Designing a nanobody against a CENP-V/GFA domain-containing protein

The target is a CENP-V/GFA domain-containing protein, possibly a single domain of it, with this sequence: MATAQFACGALRLMFSEPPQLTALCHCFACQRRTGAPFSANAFYSIDCVEIFGTSTEFIRTGESGRKVGMHFCPICGSTVYWKADVSPSWIGVAVGSFAEPAFAPPAISVFEQSKHKWVQLDETVEPFQGLPIGQY

The binder is a nanobody that starts as: EVQLVESGGRLVRTGGSLRLSCAASGSLIGILHLGWFRQAPGKEREVVALIFVIFGNTWHADFVKGRFTISRDNAKNTVYLQMNSLKPEDTAVYYCAAIGPGGRTVYWGQGTQVTVSS

A model of the two together, with the target as the first chain:
């Protein structure tokens, strides 16, 4: 049973099912948002999550007009989960918020066009320069 | 484990339309794409169209662009291929597929025959 939380523990998320997919994102928005060379995201069905505690939401609008609601702690600064308007059935969770080294490895790595060259990933991680195949 | 069952393949005339359905059952955990492939006699199986399961963005091969449209009904866990302006070269067995990262895991349906006559 995996639990994600704010650094302070005031909010906790519990999931009844494994994530559908775990992905790294190297886009500049994810780099700026996280302060790390990439984000690590686990995507869960919204129907399998229980949320204990409260968060503050910040809605970021991208150049395409797509919106992402990021859920963060105004006291400790952690951002644990986010929801994108284009994928309402899914919740994105920061893998680091589990603080669990046995957490499932990423299956894919997206937006590698902006990946830092010194970041080297295991061969099992499928790379993409942008999103996986297909566009709107 | 994912099970895929295609339906809707039949004989149609050149210029006709057809809608293929693929019912997916079982778990889609670890699946990156759902999609359609086809195999004509004596040819290799080729990708026709794909859907990324998380964000639903689609991709279509150039040889079907503007004629075929992939779509998904998440409530029924069903993938469709709307085929318009059919040509004799579209004659093939059409396969539904569920594809994991890097193609390391692929689940196939049994296939459905599409035949386009003059």
């Amino acid at each position: 049973m995996a639990t994600a939380q704010f650094a302070c523990g005031a909010l906790r998320l519990m999931f009844s099912e494994p994530p559908q997919l775990t992905a790294l994102c190297h886009c500049f928005a994810c780099q700026r948002r996280t302060g790390a060379p990439f984000s690590a995201n686990a995507f869960y069905s919204i129907d399998c999550v229980e949320i204990f505690g409260t968060s503050t939401e910040f809605i970021r609008t991208g150049e395409s007009g797509r919106k992402v609601g990021m859920h963060f702690c105004p006291i400790c600064g952690s951002t644990v989960y986010w929801k994108a308007d284009v994928s309402p059935s899914w919740i994105g969770v920061a893998v680091g918020s589990f603080a669990e080294p046995a957490f499932a490895p990423p299956a894919i790595s997206v937006f590698e066009q902006s990946k830092h060259k010194w970041v080297q990933l295991d061969e099992t991680v499928e790379p993409f320069q942008g999103l996986p195949i297909g566009q709107y | 484990e994912v099970q895929l069952v295609e339906s809707g393949g039949r004989l149609v005339r050149t210029g006709g339309s057809l809608r293929l359905s693929c019912a997916a059952s079982g778990s889609l955990i670890g699946i990156l794409h759902l999609g359609w492939f086809r195999q004509a006699p004596g040819k290799e199986r080729e990708v026709v169209a794909l859907i990324f399961v998380i964000f639903g963005n689609t991709w279509h091969a150039d040889f079907v662009k503007g004629r075929f449209t992939i779509s998904r009904d998440n409530a029924k866990n069903t993938v469709y291929l709307q085929m318009n302006s059919l040509k004799p070269e579209d004659t093939a067995v059409y396969y539904c597929a569920a594809i994991g990262p890097g193609g390391r895991t692929v689940y196939w349906g049994q296939g459905t025959q599409v035949t386009v006559s003059s």

Numbering runs sequentially along each chain, with no antibody scheme. The target's site combines strand residues, including Gln20, Leu21, Phe43, Trp90, Ile108 and Glu126, with loops around Pro18, Thr124 and Pro132. All structures and binding effects here are model predictions, and experiments might show otherwise.

Each variant is built from and compared with the incumbent, the best design so far. Swapped residues belong to the binder, and the residues they contact belong to the target.

Do Gly30Ser, Phe55Ser, Asn57Val and Gly102Phe favour binding or disfavour it? The glycines' backbones hydrogen-bond to Gln20 and Glu126 respectively, Phe55 rests against Phe43 and Ser87, and Asn57 meets Tyr136. They strongly disfavour it, the model predicts. No reliable pose emerges, though stripping an aromatic ring from beside target Phe43 is a plausible cost.

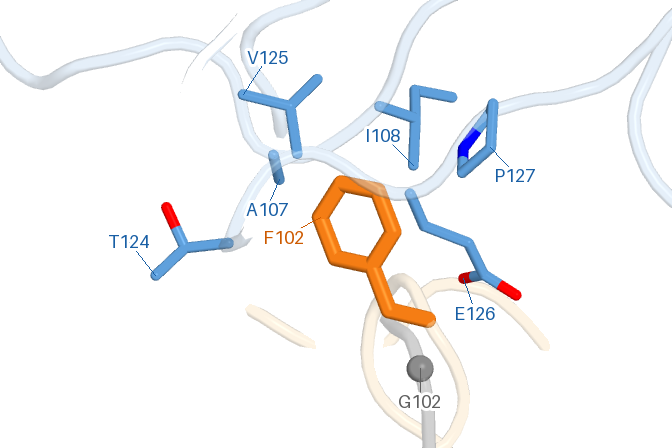
Gly102Phe is overlaid on the incumbent's pose near target Ile108 and Glu126, with the old side chain gray, the new orange and target residues blue. Throughout, dashed lines are the polar contacts of just the one model drawn; the text follows the consensus of the predictions, so the two can differ.

What is expected of Gly30Ala, Asn57Arg and Pro101Ile? Gly30 bonds to Gln20, Asn57 touches Tyr136, and Pro101, in the CDR3 loop, lies against Ala107 and Ile108. Binding is likely impaired. The variant cannot be placed with confidence, so contacts offer no explanation.

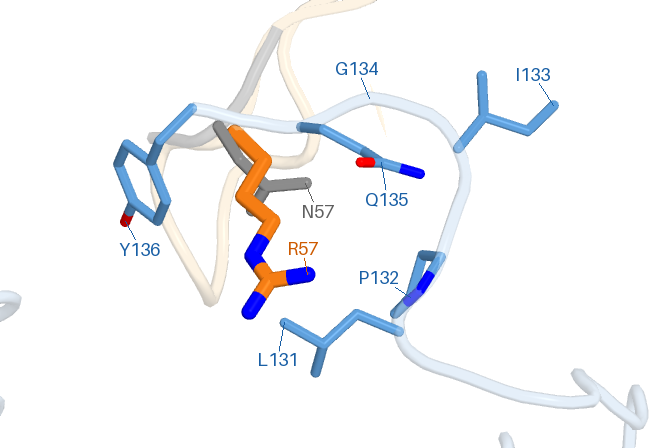
Asn57Arg is overlaid on the incumbent's pose beside target Leu131 through Tyr136.

Should a binder with Pro101Trp, Gly102Tyr and Arg104Leu take priority? These CDR3 positions contact Ala107 and Ile108, Glu126, and Thr124, respectively. No, predicted binding falls sharply. The pose is uncertain, but adjacent large rings may crowd the loop, and leucine cannot reproduce arginine's side-chain hydrogen bond.

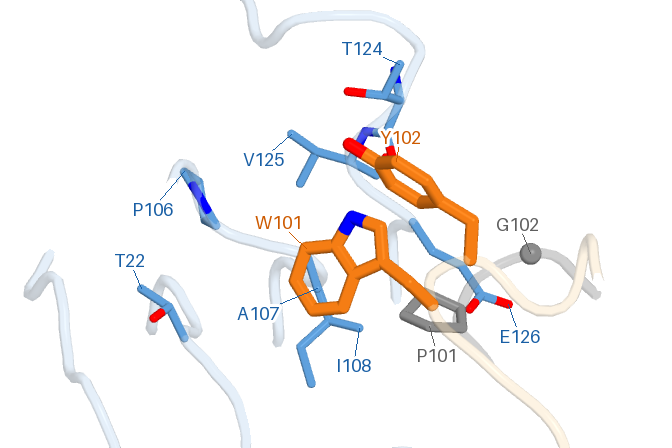
Pro101Trp and Gly102Tyr are overlaid on the incumbent's pose near target Ala107 and Glu126.

Do Leu28Ile, Ile29Leu, Ile54Val and Gly103Lys help or hinder binding? In CDR1, Leu28 bonds to Gln20 and Ile29 touches Pro18; CDR2's Ile54 sits among Gln20, Leu21, Phe43 and Trp90; Gly103 has no steady partner. They help in the model, and this variant becomes the incumbent. Val54 keeps the hydrophobic contacts and adds backbone hydrogen bonds to Ser87 and Trp90. Lys103 bonds to Gln135's backbone and joins binder Val47 and Leu50 against Tyr136, although binder Gly30 and Leu32 lose contacts. The smaller valine may seat CDR2 better, but no swap is isolated.

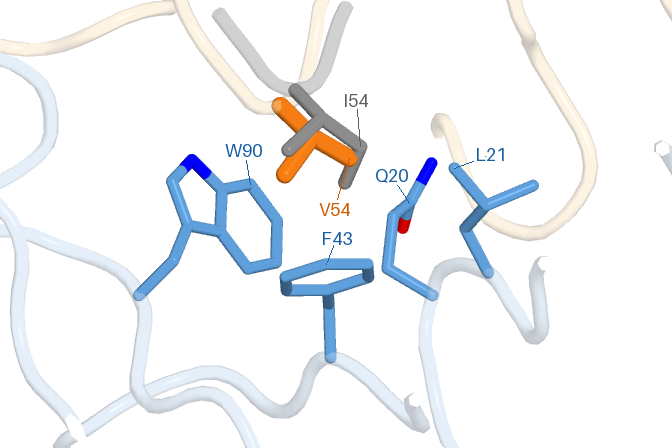
Ile54Val is shown among target Gln20, Leu21, Phe43 and Trp90.

How are His33Ser, Gly56Ser and Gly102Arg expected to fare? His33 now bonds to Pro132's backbone, Gly56 has no steady contact, and Gly102's backbone bonds to Glu126. Binding is likely much improved, and all three swaps carry forward into the incumbent. Arg102 keeps that backbone bond, lies along Thr124 and Glu126, and hydrogen-bonds to the backbones of Glu123 and Val125. Ser33 disengages and Ser56 grazes Ser87. Arginine's positive, hydrogen-donating tip plausibly suits this acidic stretch, though credit belongs to the set.

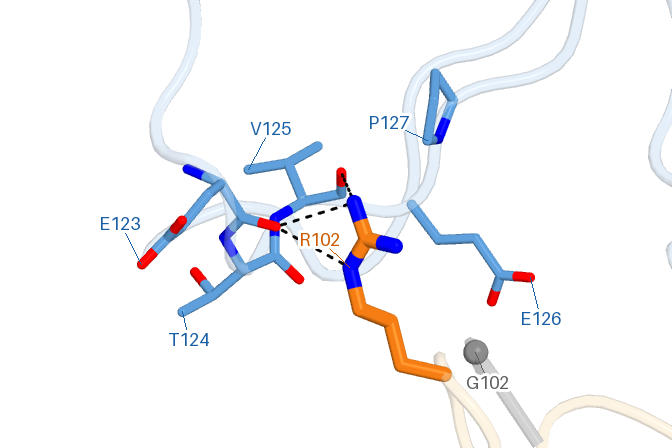
Gly102Arg is shown beside target Glu123 through Pro127.

Are Val53Ile, Asn57Ser and Arg104Lys worth prioritizing? Val53 touches Gln20 and Trp90, Asn57 now meets Leu131 and bonds to Pro132's backbone, and Arg104 brushes Thr124. No, computed binding falls. Ile53 retains only Trp90, Ser57 keeps the bond but loses Leu131, and Lys104 has no steady partner. Small packing losses may add up.

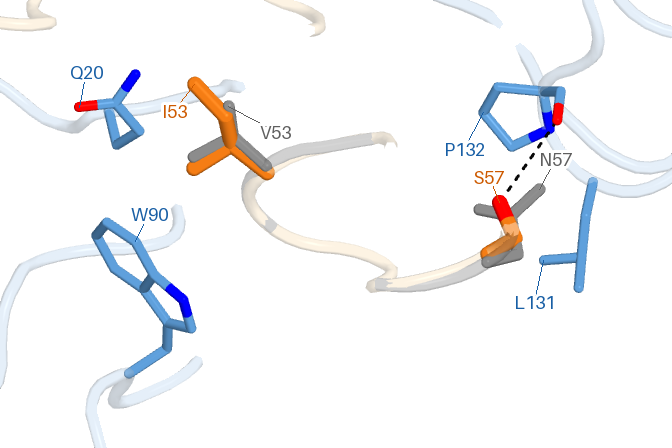
Val53Ile and Asn57Ser are shown with target Gln20, Trp90, Leu131 and Pro132.

Do Val54His, Trp59Val, Pro101Phe and Lys103Asn favour binding? Val54 occupies the patch formed by Leu21, Phe43 and Trp90; Trp59 covers Ile133 and Gly134; Pro101 meets Ala107; Lys103 meets Tyr136. They are predicted to disfavour it heavily. No dependable pose results, but histidine may be too large and polar for that patch.

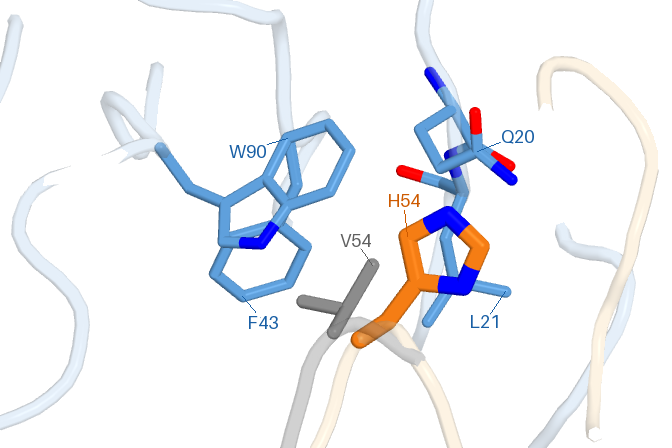
Val54His is overlaid on the incumbent's pose among target Leu21, Phe43 and Trp90.

What is the forecast for Ile28Tyr, Leu29Gln, Trp59Leu and Arg102Lys? Ile28 holds Gln20, Leu29 skims Glu17 through Gln20, Trp59 covers Ile133 and Gly134, and Arg102 spans Glu123 through Glu126. Binding is likely much weaker. Gln29 gains a bond to Pro18's backbone, but Leu59 loses Ile133 and Lys102 loses the Val125 bond. Lysine may replace arginine's charge without matching its hydrogen bonding.

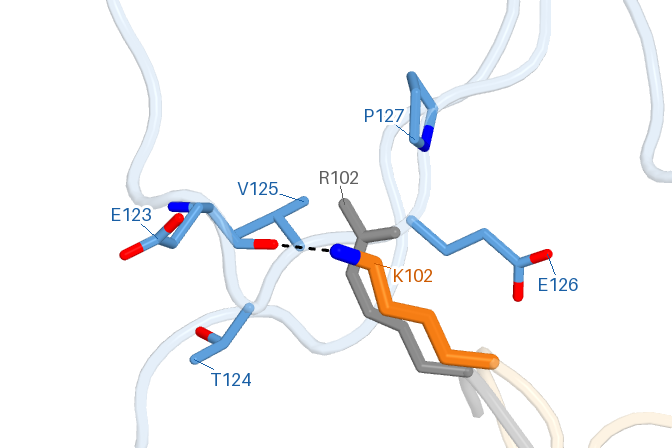
Arg102Lys is shown beside target Glu123, Val125 and Glu126.

Should Leu32Met, Phe55Tyr and Asn57Phe go to the front of the queue? Leu32 touches Ile108, Phe55 nestles among Leu21, Phe43, Ile108 and Pro132, and Asn57 engages Leu131 and Pro132. No, modelled binding drops steeply. Met32 gains contacts, but Tyr55 keeps only Phe43 and Phe57 forfeits the bond to Pro132. Tyrosine's hydroxyl may fit poorly in such nonpolar surroundings.

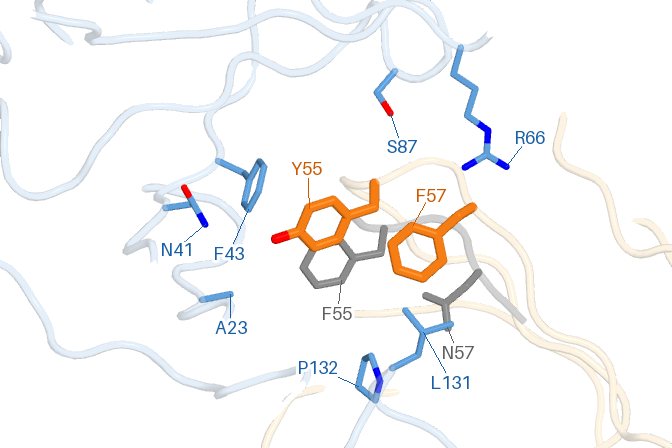
Phe55Tyr and Asn57Phe are shown near target Phe43, Leu131 and Pro132.

Do Ile28Leu, Val54Ile, Ser56Gly and Asn57Ser strengthen or weaken binding? Ile28 holds Gln20, Val54 fills the hydrophobic patch, Ser56 grazes Ser87, and Asn57 bonds to Pro132. They weaken predicted binding greatly. Ile54 still reaches the patch, but binder positions 28 and 31 lose their bonds to Gln20, and Ser57 loses its bond to Pro132. Modest swaps may together shift both loops.

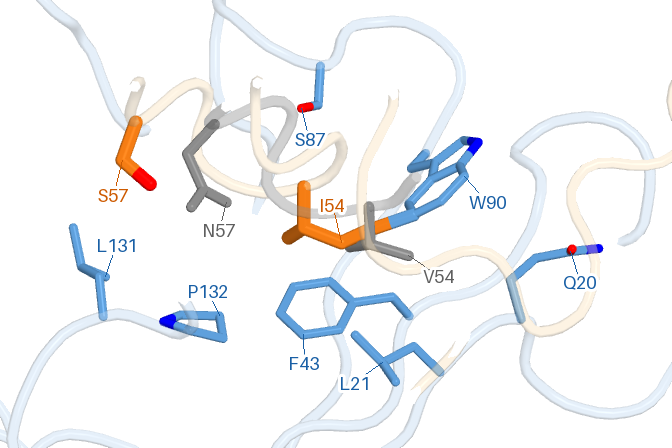
Val54Ile and Asn57Ser are shown with target Phe43, Trp90 and Leu131.

How should Phe52Leu, Trp59Pro and Pro101His compare with the incumbent? Phe52 and Trp59 together cover Pro132 through Gly134, while Pro101 touches Ala107. Binding is expected to be severely impaired. The model settles on no trustworthy arrangement; losing both rings may uncover the target loop, and proline may distort the binder's strand.

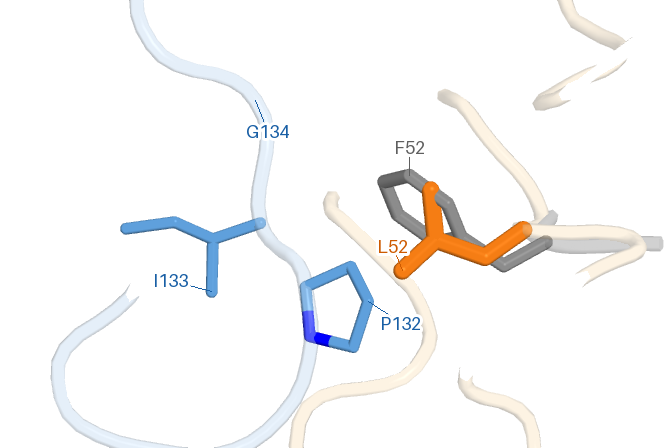
Phe52Leu is overlaid on the incumbent's pose beside target Pro132, Ile133 and Gly134.

Do Ser56Arg, Pro101Ile and Lys103Thr deserve priority? Ser56 brushes Ser87, Pro101 meets Ala107, and Lys103 leans on Tyr136. No, predicted binding declines. Arg56 bonds to Val86's backbone and Ile101 adds Leu21, but Thr103 leaves Tyr136, and binder Arg102 trades its bonds to Glu123, Val125 and Glu126 for bonding to Pro105. Proline may help aim the neighbouring arginine.

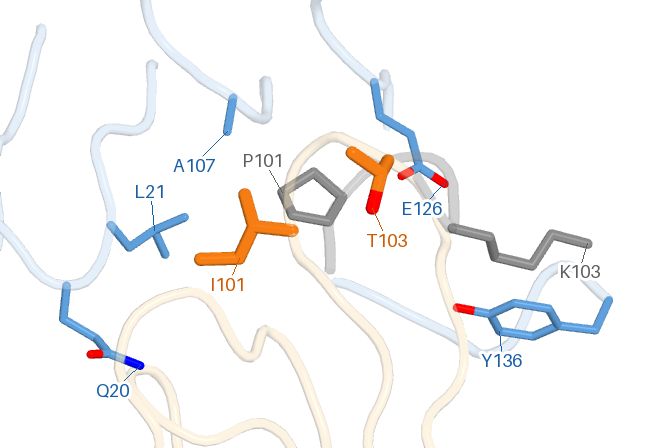
Pro101Ile and Lys103Thr are shown with target Leu21, Ala107 and Tyr136.

Do Ile28Leu, Ile31Thr, Phe52Tyr and Arg104Lys work for binding or against it? Both isoleucines bond through their backbones to Gln20, Phe52 lies on Pro132 and Ile133, and Arg104 skims Thr124. Against it, by the model's estimate. The Gln20 bonds survive and Tyr52 adds bonds to the backbones of Ile133 and Gly134, so the contacts do not readily explain the decline.

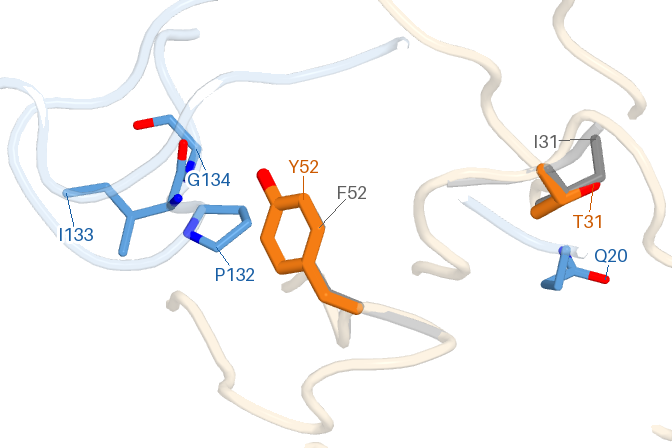
Phe52Tyr and Ile31Thr are shown with target Gln20, Ile133 and Gly134.

What outcome is expected from Phe52Val, Val54Ser, Trp59Met and Arg104Ser? The aromatics cover Pro132 through Gly134, Val54 sits in the hydrophobic patch, and Arg104 grazes Thr124. Binding is likely far poorer. The pose is unresolved, but shedding nonpolar surface at both patches is a reasonable suspect.

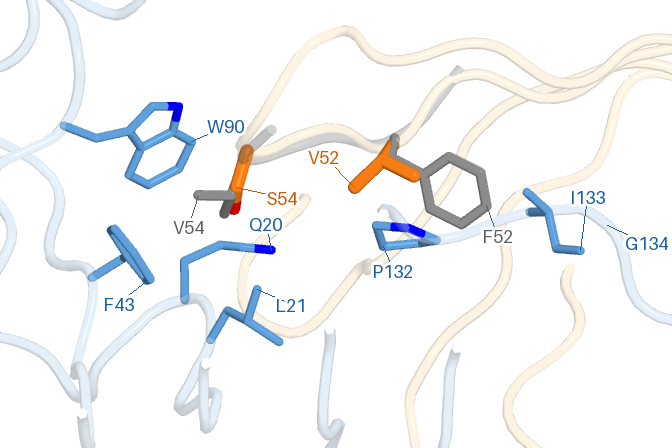
Val54Ser and Phe52Val are overlaid on the incumbent's pose near target Phe43 and Pro132.

Should Val54Thr, Asn57Gly and Ile99Leu be made first? Val54 contacts Gln20 and the hydrophobic patch, Asn57 engages Leu131 and Pro132, and Ile99 just reaches Tyr136. No, computed binding falls a long way, and no firm pose emerges. Threonine nearly matches valine's shape, so burying its hydroxyl may be costly, as may removing the asparagine side chain.

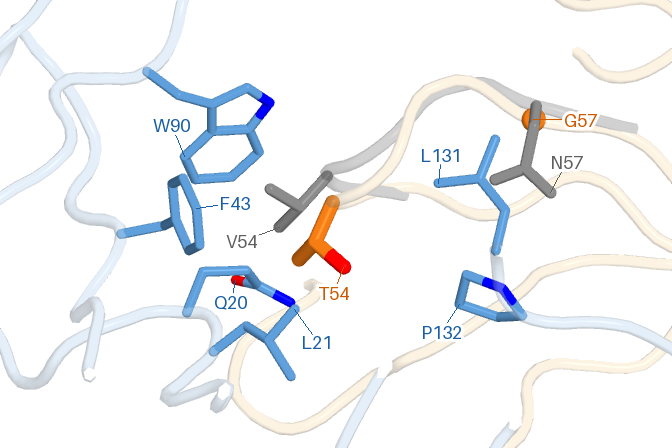
Val54Thr and Asn57Gly are overlaid on the incumbent's pose near target Trp90 and Pro132.

Do Phe52Met, Val54Met, Phe55Ile and Lys103Trp favour binding or disfavour it? Phe52 meets Pro132 and Ile133, Val54 and Phe55 share Leu21 and Phe43, and Lys103 touches Tyr136. They markedly disfavour it in the prediction. New contacts cannot be trusted, but the CDR2 replacements are all hydrophobic, suggesting that shape matters too.

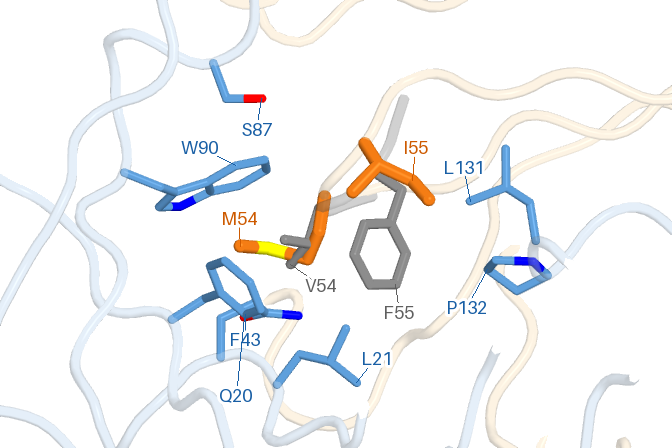
Val54Met and Phe55Ile are shown near target Leu21, Phe43 and Trp90.

What is the outlook for Phe52Ile, Asn57Trp and Trp59Met? The original residues line the target loop from Leu131 to Gly134. Binding is expected to weaken. Trp57 and Met59 spread along that loop, and binder Thr58 and His60 gain backbone bonds to it. However, position 57 loses its hydrogen bond, Ile52 loses Ile133, and binder Phe55 leaves Ile108 and Pro132, which may outweigh the gains.

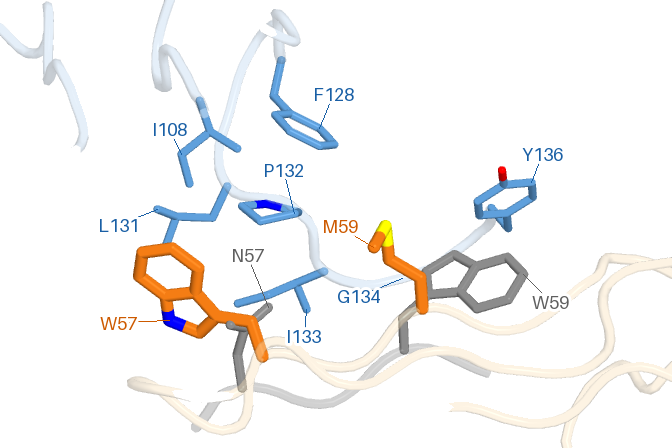
Trp59Met and Asn57Trp are shown with target Leu131, Pro132, Ile133 and Tyr136.

Is a variant with Ile31Leu, Leu32Lys, Val54Phe and Phe55Met a priority? Ile31 bonds to Gln20, Leu32 touches Ile108, and Val54 and Phe55 cover Leu21 and Phe43. No, predicted binding is far weaker. There is no credible pose to inspect, but a charge beside target Ile108 and a bulky ring in valine's place could both hurt.

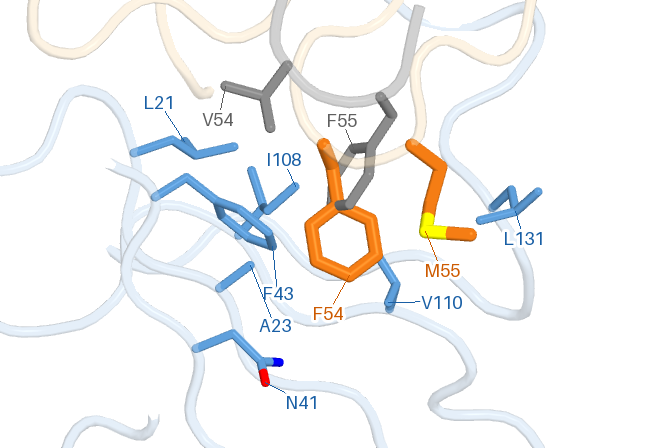
Val54Phe and Phe55Met are shown near target Leu21, Phe43 and Ile108.

The best design overall carries Leu28Ile, Ile29Leu, His33Ser, Ile54Val, Gly56Ser, Gly102Arg and Gly103Lys. It has a confidently modelled interface and is predicted to bind far better than the start. Its sequence is: EVQLVESGGRLVRTGGSLRLSCAASGSILGILSLGWFRQAPGKEREVVALIFVVFSNTWHADFVKGRFTISRDNAKNTVYLQMNSLKPEDTAVYYCAAIGPRKRTVYWGQGTQVTVSS

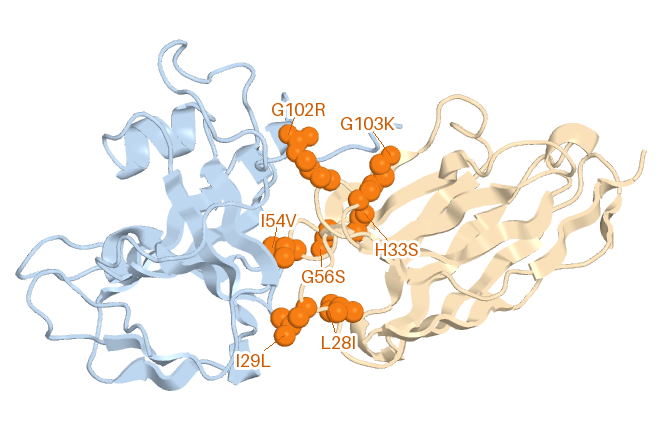
The final complex shows the target in pale blue, the binder in pale orange, and side chains that differ from the start as orange spheres.

What does this target want from a binder? The predictions favour a closely fitted hydrophobic CDR2, with a small valine at 54 against target Leu21, Phe43 and Trp90, another valine at 53, and phenylalanine at 55 reaching Ile108 and Pro132. Along the target loop from Leu131 to Gly134, they favour binder Phe52 and Trp59 for aromatic cover and Asn57 for hydrogen bonding.

In CDR3, they favour proline at 101, arginine at 102 facing the target's acidic stretch, and lysine at 103 beside target Tyr136. CDR1 contributes backbone bonds from positions 28 and 31 to target Gln20, and a nonpolar Leu32 against Ile108.

The predictions discourage polar or bulky residues at binder position 54, aromatics at 101 and 102, and replacing Phe52, Phe55, Asn57 or Trp59, even when new contacts appear. Because every variant combines several swaps, these preferences are inferences from groups of changes.